The target is large ribosomal subunit protein uL10 from an Acetobacteraceae bacterium.

Target sequence: MNRNEKEALVTSLSKVFETANIVIVSRNEGLNAAETTELRQKVRSAGASYKVAKNRLVARALPKTSYENIADLFQGPTAISWADEPVAVAKALTDFAKTNKKFVVVGGALGNQVLDENAIKALSELPSLEELRGKIAGLVASVPSKLARLAQAPAGQVARLVAMKPEGEEA

Starting minibinder sequence: SLAEEAAADEAHELPLRLLFFYQAVMIESKLRESSSGKYRRGLLEARRNVESNHAEAMARFEERRQARANQ

Structure prediction before any mutation:
Amino acid sequence: MNRNEKEALVTSLSKVFETANIVIVSRNEGLNAAETTELRQKVRSAGASYKVAKNRLVARALPKTSYENIADLFQGPTAISWADEPVAVAKALTDFAKTNKKFVVVGGALGNQVLDENAIKALSELPSLEELRGKIAGLVASVPSKLARLAQAPAGQVARLVAMKPEGEEA
Amino acid sequence: SLAEEAAADEAHELPLRLLFFYQAVMIESKLRESSSGKYRRGLLEARRNVESNHAEAMARFEERRQARANQ
């Protein structure tokens, strides 16, 4: 890969890191071609993208993005998955890792929040966004009220913003 | 007891993490759909508030764990 191709790839990766709602880092330690094809198909079915990129190029793409705090995860033969909807991709990768020990979920980030492996497993176990919306009252009720207020203030702020949405789109 | 307090904190921490993760997901989704203006600026402020309140909540659990360890 020449210098111009490396710069184009870095630019492309930076755009991914600027726009993706979730990025998950995985390690591939010897998947064969059939296994890799299966992984790509499962990721695509989850509405996500999957890319293997050299760690040095990723390191050039991460600065100035929401995802720069995950730079340390890129050690060894890593790959990047990203999506707009975070639960489906987390589930696809976690389930694949359960059935294929050469594939390991390392960590990632959801927006500005860094996720370790356990957080991604927890995310993969969440109900769909629609189901979770229906369970929010129960989650709020399951914590002490002073802690629930920390979550409720941003939730109320978002609800008011959605009601003010100029295009009238559904949430 | 200290053991009962630790168990209760662990039982509360996960639901609270899920609430913050849900808020983060909703905000990022809406930011991607937003074009510009006051609506988008409001979403960016809400994202900062989620991050700040999430960090505050986790710090409270860490402080409680530290206090128990210093018994």

All structures and outcomes described here are computed predictions, and none comes from a binding measurement.

The first variant, p.Tyr22Asp in the binder's first helix, is expected to make little difference. Neither the aromatic tyrosine nor the small, acidic aspartate gives a design that can be placed reliably on the target, so there are no contacts to compare. The starting sequence remains the best design so far.

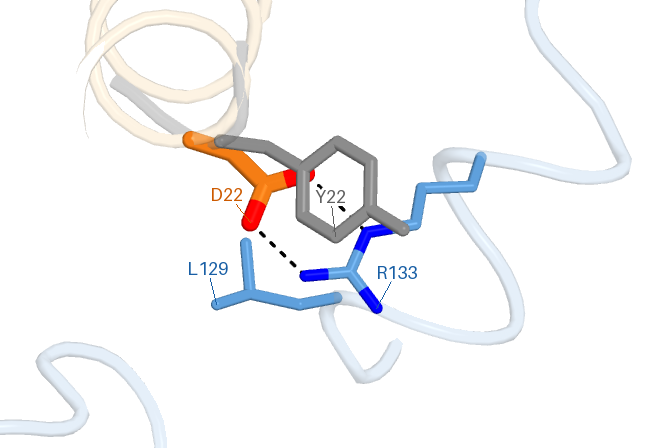
Binder p.Tyr22Asp near target Leu129 and Arg133, with the old binder overlaid on the new pose, the old side chain gray, the new one orange and target residues blue. Throughout, dashed lines are the polar contacts of just the one model drawn; the discussion ignores those that don't recur across predictions.

Combining p.Ser29Asn in the first helix with p.Arg60Trp in the second is expected to help. The binder now settles into a defined position. Its Trp60 rests against target Pro144 and Leu147, a nonpolar patch that plausibly suits a broad ring better than a charged arginine. Binder Asn29 makes no consistent contact, but neither substitution is tested alone, so the credit belongs to the pair. Both are carried forward.

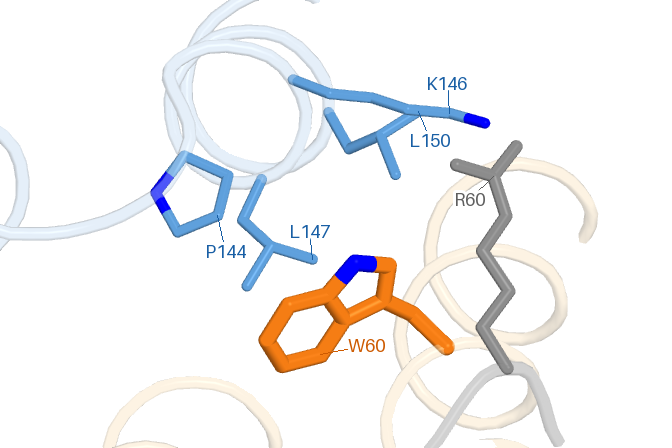
Binder p.Arg60Trp beside target Pro144, Lys146, Leu147 and Leu150.

In the first helix, p.Phe21Arg is expected to help. The phenylalanine simply leans on target Leu110. Arginine keeps that contact, reaches target Gln113, and hydrogen-bonds to Asn112 and the Leu110 backbone, suggesting that this partly polar surface rewards a long side chain with hydrogen-bond donors. Elsewhere, binder Leu18 gains target Ala119 and Ala122, and binder Leu19 gains target Leu126, while binder Met26 leaves target Val158. Arg21 joins the best design so far.

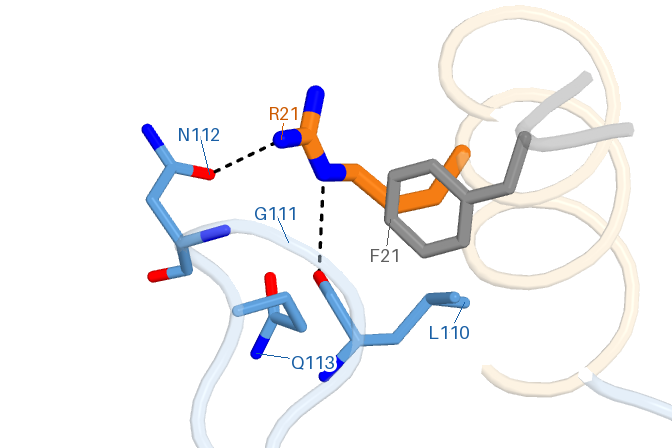
Binder p.Phe21Arg beside target Leu110, Gly111, Asn112 and Gln113.

The substitution p.Pro15Met, earlier in the same helix, is expected to hurt badly. Proline sits against target Leu139, whereas the methionine variant has no dependable placement on the target. Exchanging a rigid ring for a flexible chain can affect the backbone as well as the packing, but the contacts do not reveal the cause here. Proline stays.

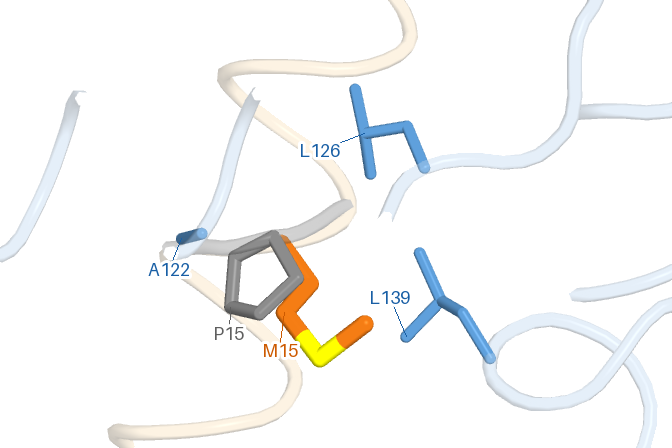
Binder p.Pro15Met, overlaid on the earlier design's pose, near target Ala122, Leu126 and Leu139.

Together, p.Leu19Arg in the first helix and p.Lys38Glu in the second are expected to hurt. Binder Leu19 nestles against target Leu126, Pro127 and Leu132; arginine keeps Pro127 and reaches Ala151 but gives up the leucines. Binder Arg21 also loses its hydrogen bond to the target backbone. A charge in a hydrophobic patch is a plausible cause, although binder position 38, with no lasting contact in either form, cannot be ruled out. Neither substitution is kept.

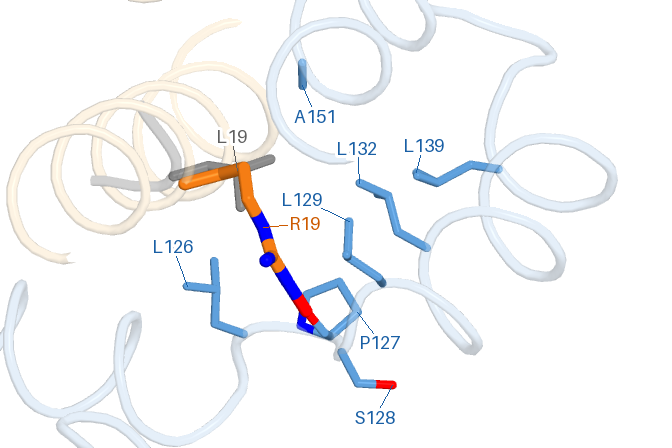
Binder p.Leu19Arg among target Leu126, Pro127, Leu132 and Ala151.

With p.Tyr22Met, the change is expected to hurt severely. In the best design so far, this first-helix tyrosine lies against target Glu85, Pro86, Val87, Ser128 and Leu129, and hydrogen-bonds to Glu85 and the Leu129 backbone. Methionine has neither ring nor hydroxyl, and the variant no longer docks convincingly. The tyrosine appears to be an anchor and is retained.

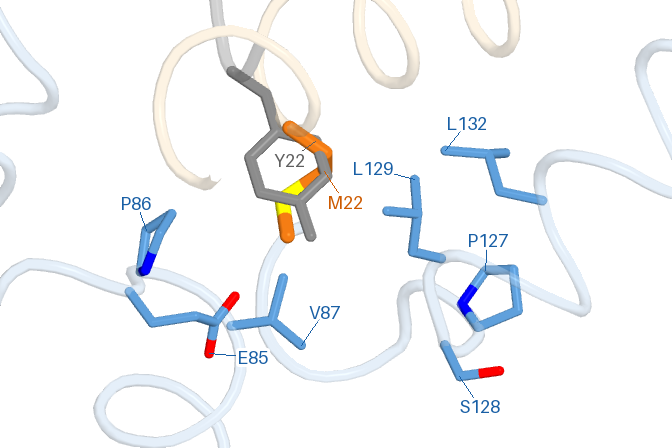
Binder p.Tyr22Met among target Glu85, Pro86, Val87, Ser128 and Leu129.

Near the end of the first helix, p.Glu33Val is expected to be neutral. The glutamate only grazes target Glu169, and valine finds no regular partner. Contacts shift elsewhere: binder Arg21, for example, leaves target Leu110 and hydrogen-bonds to target Gln113, while binder Met26 gains target Val162. The gains and losses seem to balance, and Glu33 remains.

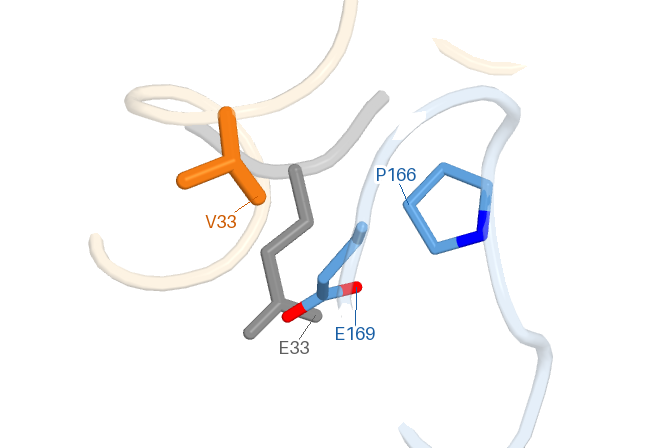
Binder p.Glu33Val near target Pro166 and Glu169, with the old binder overlaid on the new pose.

The second-helix substitution p.Tyr39Leu is expected neither to help nor to hurt. Tyrosine touches target Leu161, Lys165 and Glu169, while leucine touches Leu161 and Met164. Binder Lys30 also exchanges its contact with target Val158 for hydrogen bonds to the backbone of target Val162 and Met164. Either side chain apparently covers target Leu161 adequately, and the tyrosine is left in place.

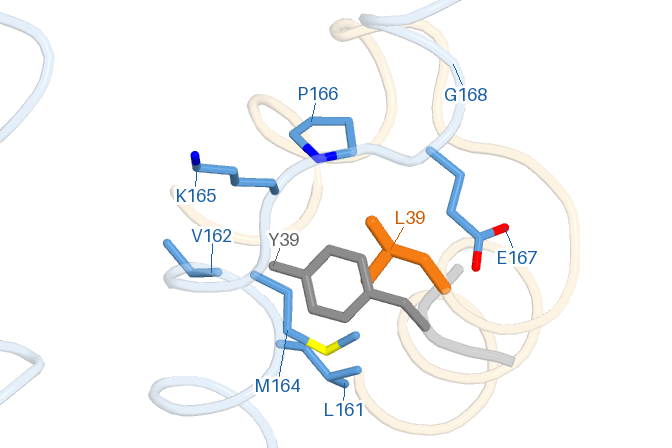
Binder p.Tyr39Leu beside target Leu161, Met164, Lys165 and Pro166.

Back in the first helix, p.Tyr22Trp is expected to hurt greatly. Tryptophan still meets target Pro86, Val87 and Leu129 and adds Leu132, but the hydrogen bonds to target Glu85 and the Leu129 backbone disappear. So does the bond from binder Arg32 to target Asn21. Taken with the methionine result, this suggests that hydrophobic bulk cannot replace tyrosine's shape and hydroxyl once the binder is docked. Tyr22 stays.

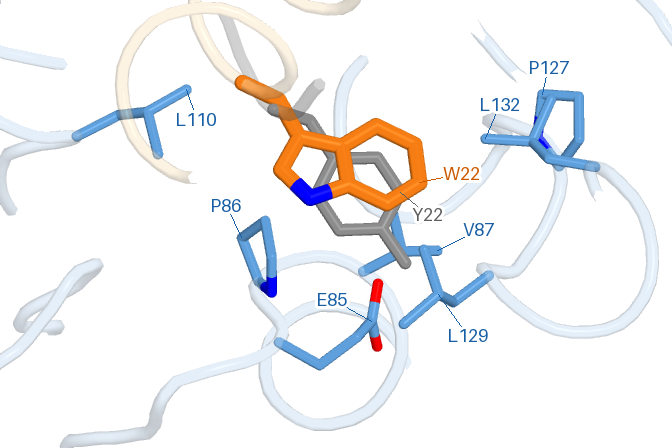
Binder p.Tyr22Trp among target Glu85, Pro86, Val87, Leu129 and Leu132.

A variant pairing p.Arg17Asp with p.Gln23Leu, both in the first helix, is expected to help. Binder Arg17 only brushes target Gln113, and aspartate has no stable contact. Binder Gln23 hydrogen-bonds to the backbone of target Ala151 and Ala155, whereas leucine packs against Ala155 and Val158, perhaps a better match for this nonpolar helix face. Binder Tyr39 gains a hydrogen bond to the backbone of target Leu161, and binder Arg21 trades its bond to target Leu110 for one to Gln113. The substitutions' effects cannot be separated, and both enter the best design so far.

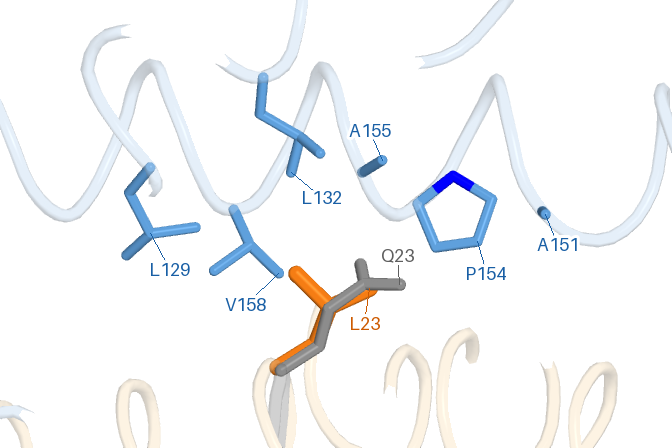
Binder p.Gln23Leu beside target Ala151, Pro154, Ala155 and Val158.

Making p.Phe20Thr and p.Ile27Val together in the first helix is expected to hurt considerably. Binder Phe20 covers target Leu150 and Ala151, contacts that the small, polar threonine does not maintain. At binder position 27, valine touches target Val158 as isoleucine does. Binder Asn29 also loses a hydrogen bond to target Asn21. Removing the ring is the likelier cause, though the pairing leaves this unproven. Both substitutions are dropped.

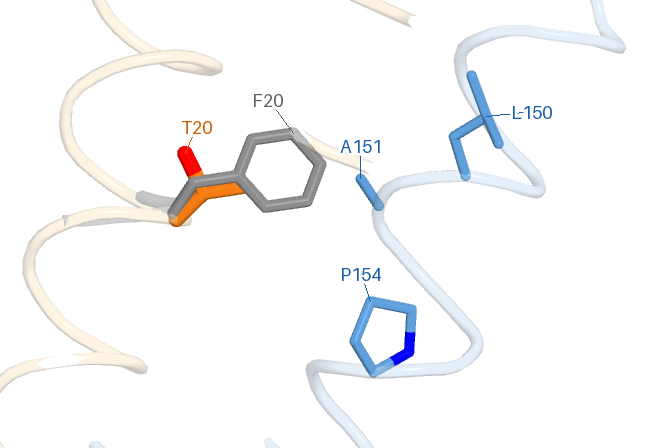
Binder p.Phe20Thr beside target Leu150, Ala151 and Pro154.

Little change is expected from p.Asn29Lys in the first helix. Asparagine touches and hydrogen-bonds to target Asn21, while the longer lysine lies against target Asp84 instead. This polar area seems to accept either arrangement, and the binder keeps Asn29.

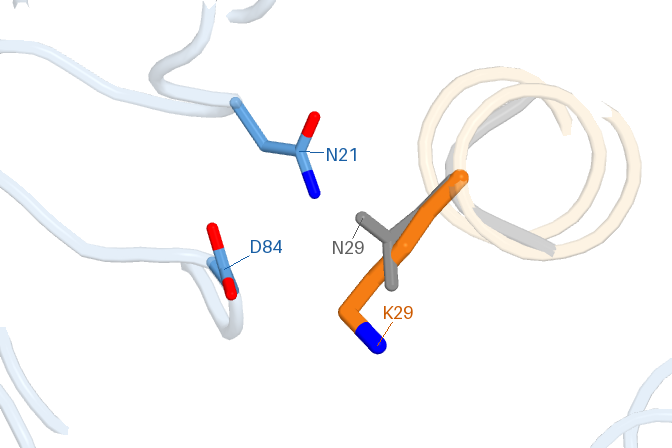
Binder p.Asn29Lys near target Asn21 and Asp84.

The first-helix substitution p.Leu23Ile is expected to hurt. Leucine reaches target Ala155 and Val158, but isoleucine holds only Ala155. Binder Leu19 also loses target Leu132, binder Lys30 loses target Val162, and binder Tyr39 loses its backbone hydrogen bond, although binder Val50 gains target Pro154. Because the residues are isomers, shape is the likely explanation: isoleucine branches closer to the backbone and may fit less well between the helices. Leu23 is retained.

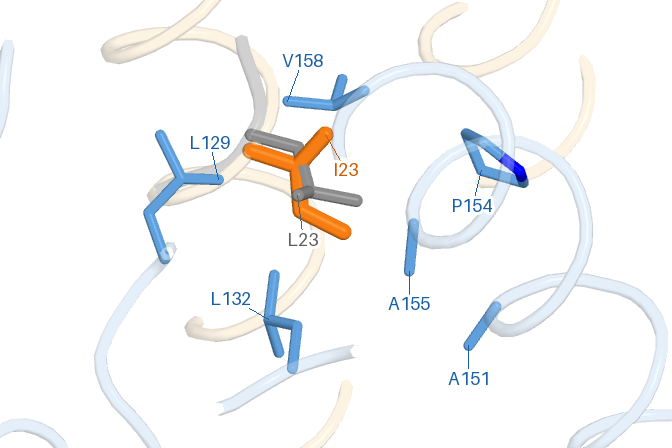
Binder p.Leu23Ile beside target Ala151, Pro154, Ala155 and Val158.

Further along that helix, p.Lys30Val is expected to have no appreciable effect. Lysine lies against target Val162, which the shorter valine scarcely reaches. A new salt bridge between binder Glu33 and target Lys165 may offset the lost packing. The best design so far is unchanged.

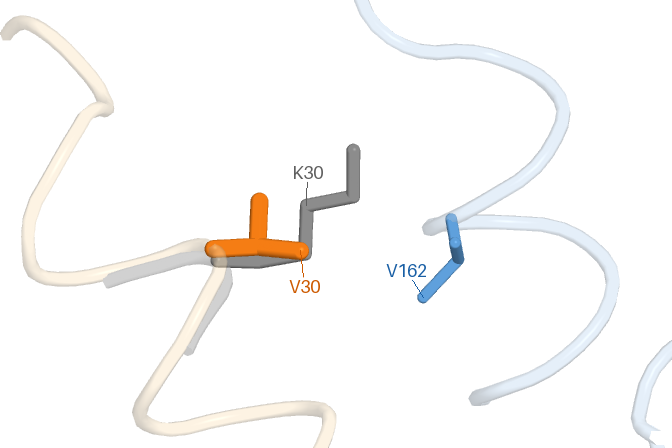
Binder p.Lys30Val next to target Val162.

Applied to the best design so far, p.Pro15Met is expected to help. Here the first-helix proline only skims target Leu126 and Leu139, while methionine packs against Leu139, plausibly because its longer nonpolar chain spans the gap. The same substitution is strongly unfavorable in the earlier binder, which differs only in having Arg17 and Gln23. An outcome therefore depends on the surrounding sequence, and a rejected substitution can merit another look after other positions change. Met15 is carried forward.

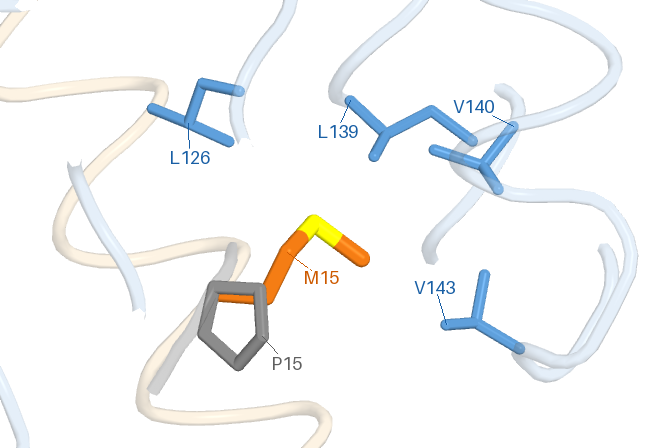
Binder p.Pro15Met among target Leu126, Leu139, Val140 and Val143.

In the loop between the binder's helices, p.Ser36Gly is expected to leave things much as they are. Neither serine nor glycine engages the target consistently, which fits a position that serves mainly as a connector. Serine stays.

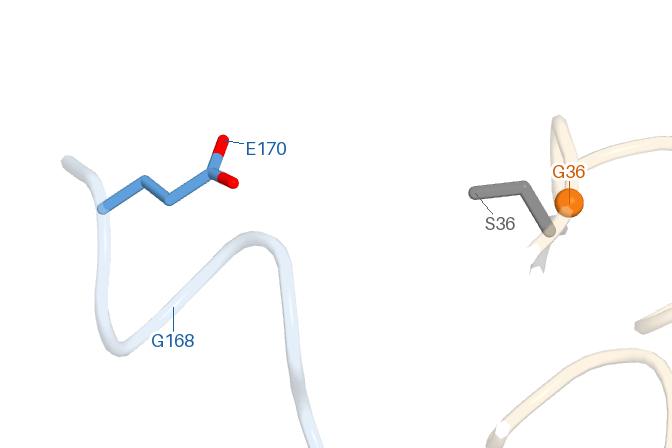
Binder p.Ser36Gly near target Gly168 and Glu170.

The combination of p.Arg21Tyr in the first helix and p.Ala46Asn in the second is expected to hurt markedly. Like arginine, tyrosine touches and hydrogen-bonds to target Gln113, and it adds target Leu110. Binder position 46 meets target Gln157 in both forms, but binder Asn49 loses its hydrogen bond to that glutamine. The larger Asn46 may disturb its neighbor, yet these modest changes do not explain so large a setback or show which substitution causes it. Neither is adopted.

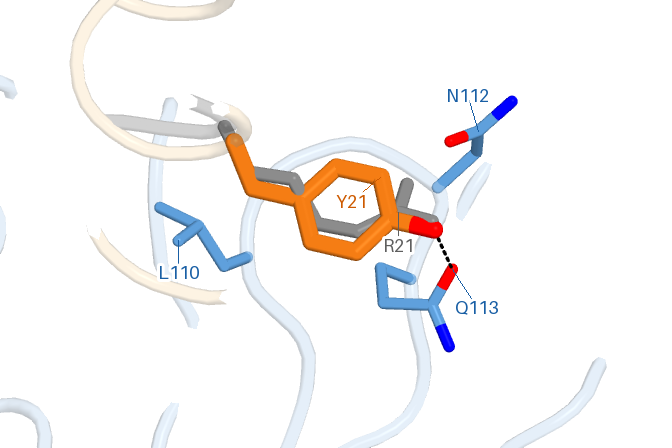
Binder p.Arg21Tyr beside target Leu110, Asn112 and Gln113.

Introducing p.Phe20Ile in the first helix alongside p.Glu45Trp in the second is expected to hurt substantially. Isoleucine does not keep the phenylalanine's contacts with target Leu150 and Ala151, and binder position 45 remains at the fringe of target Gln157 despite its added bulk. Binder Leu19, Lys30 and Ala46 lose packing too. Since both polar threonine and nonpolar isoleucine disengage, the ring's reach may be what matters, although each is tested with a second substitution. This variant is set aside.

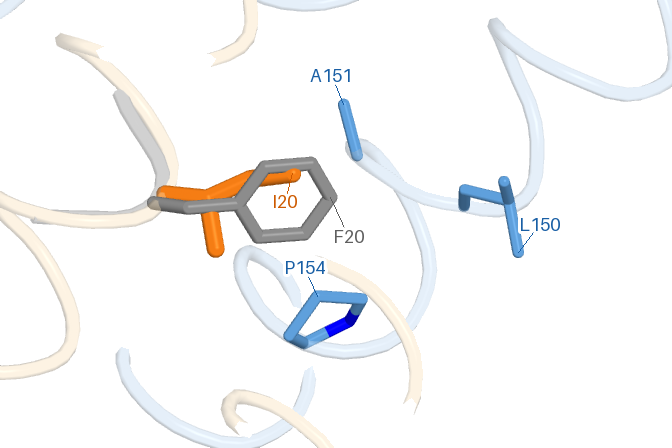
Binder p.Phe20Ile beside target Leu150, Ala151 and Pro154.

The best design overall carries p.Pro15Met, p.Arg17Asp, p.Phe21Arg, p.Gln23Leu, p.Ser29Asn and p.Arg60Trp. It is predicted to be far better than the start and has a confidently modelled interface.

Final sequence: SLAEEAAADEAHELMLDLLFRYLAVMIENKLRESSSGKYRRGLLEARRNVESNHAEAMAWFEERRQARANQ

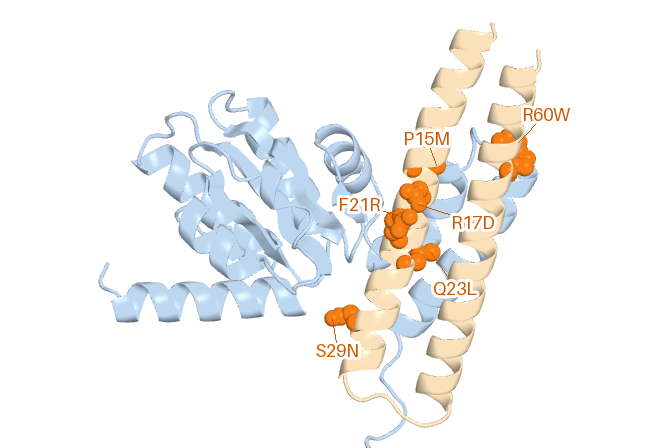
The whole final complex, with the target pale blue, the binder pale orange and side chains that differ from the start as orange spheres.

For this target, the predictions favor a largely hydrophobic face on the binder's first helix, anchored by Tyr22, which combines ring packing with hydrogen bonds to target Glu85 and the Leu129 backbone. Around it, they favor leucine at binder position 19 against target Leu132, phenylalanine at 20 against target Leu150 and Ala151, and leucine at 23 against target Pro154, Ala155 and Val158. Binder Met15 suits target Leu139, but is favored only in the design containing Asp17 and Leu23.

Polar partners suit the target's polar surfaces, with binder Arg21 at target Gln113, binder Asn29 and Arg32 at target Asn21, and binder Asn49 at target Gln157. The second helix extends the nonpolar contact through binder Trp60 on target Pro144 and Leu147, and binder Tyr39 on target Leu161. Binder positions 29, 30, 33, 36 and 39 tolerate the alternatives tried.

The predictions argue against methionine or tryptophan at binder position 22 and isoleucine at 23. With less certainty, because the evidence comes from paired substitutions, they also discourage a charge at binder position 19, a smaller branched side chain at 20, and tyrosine at 21 combined with asparagine at 46.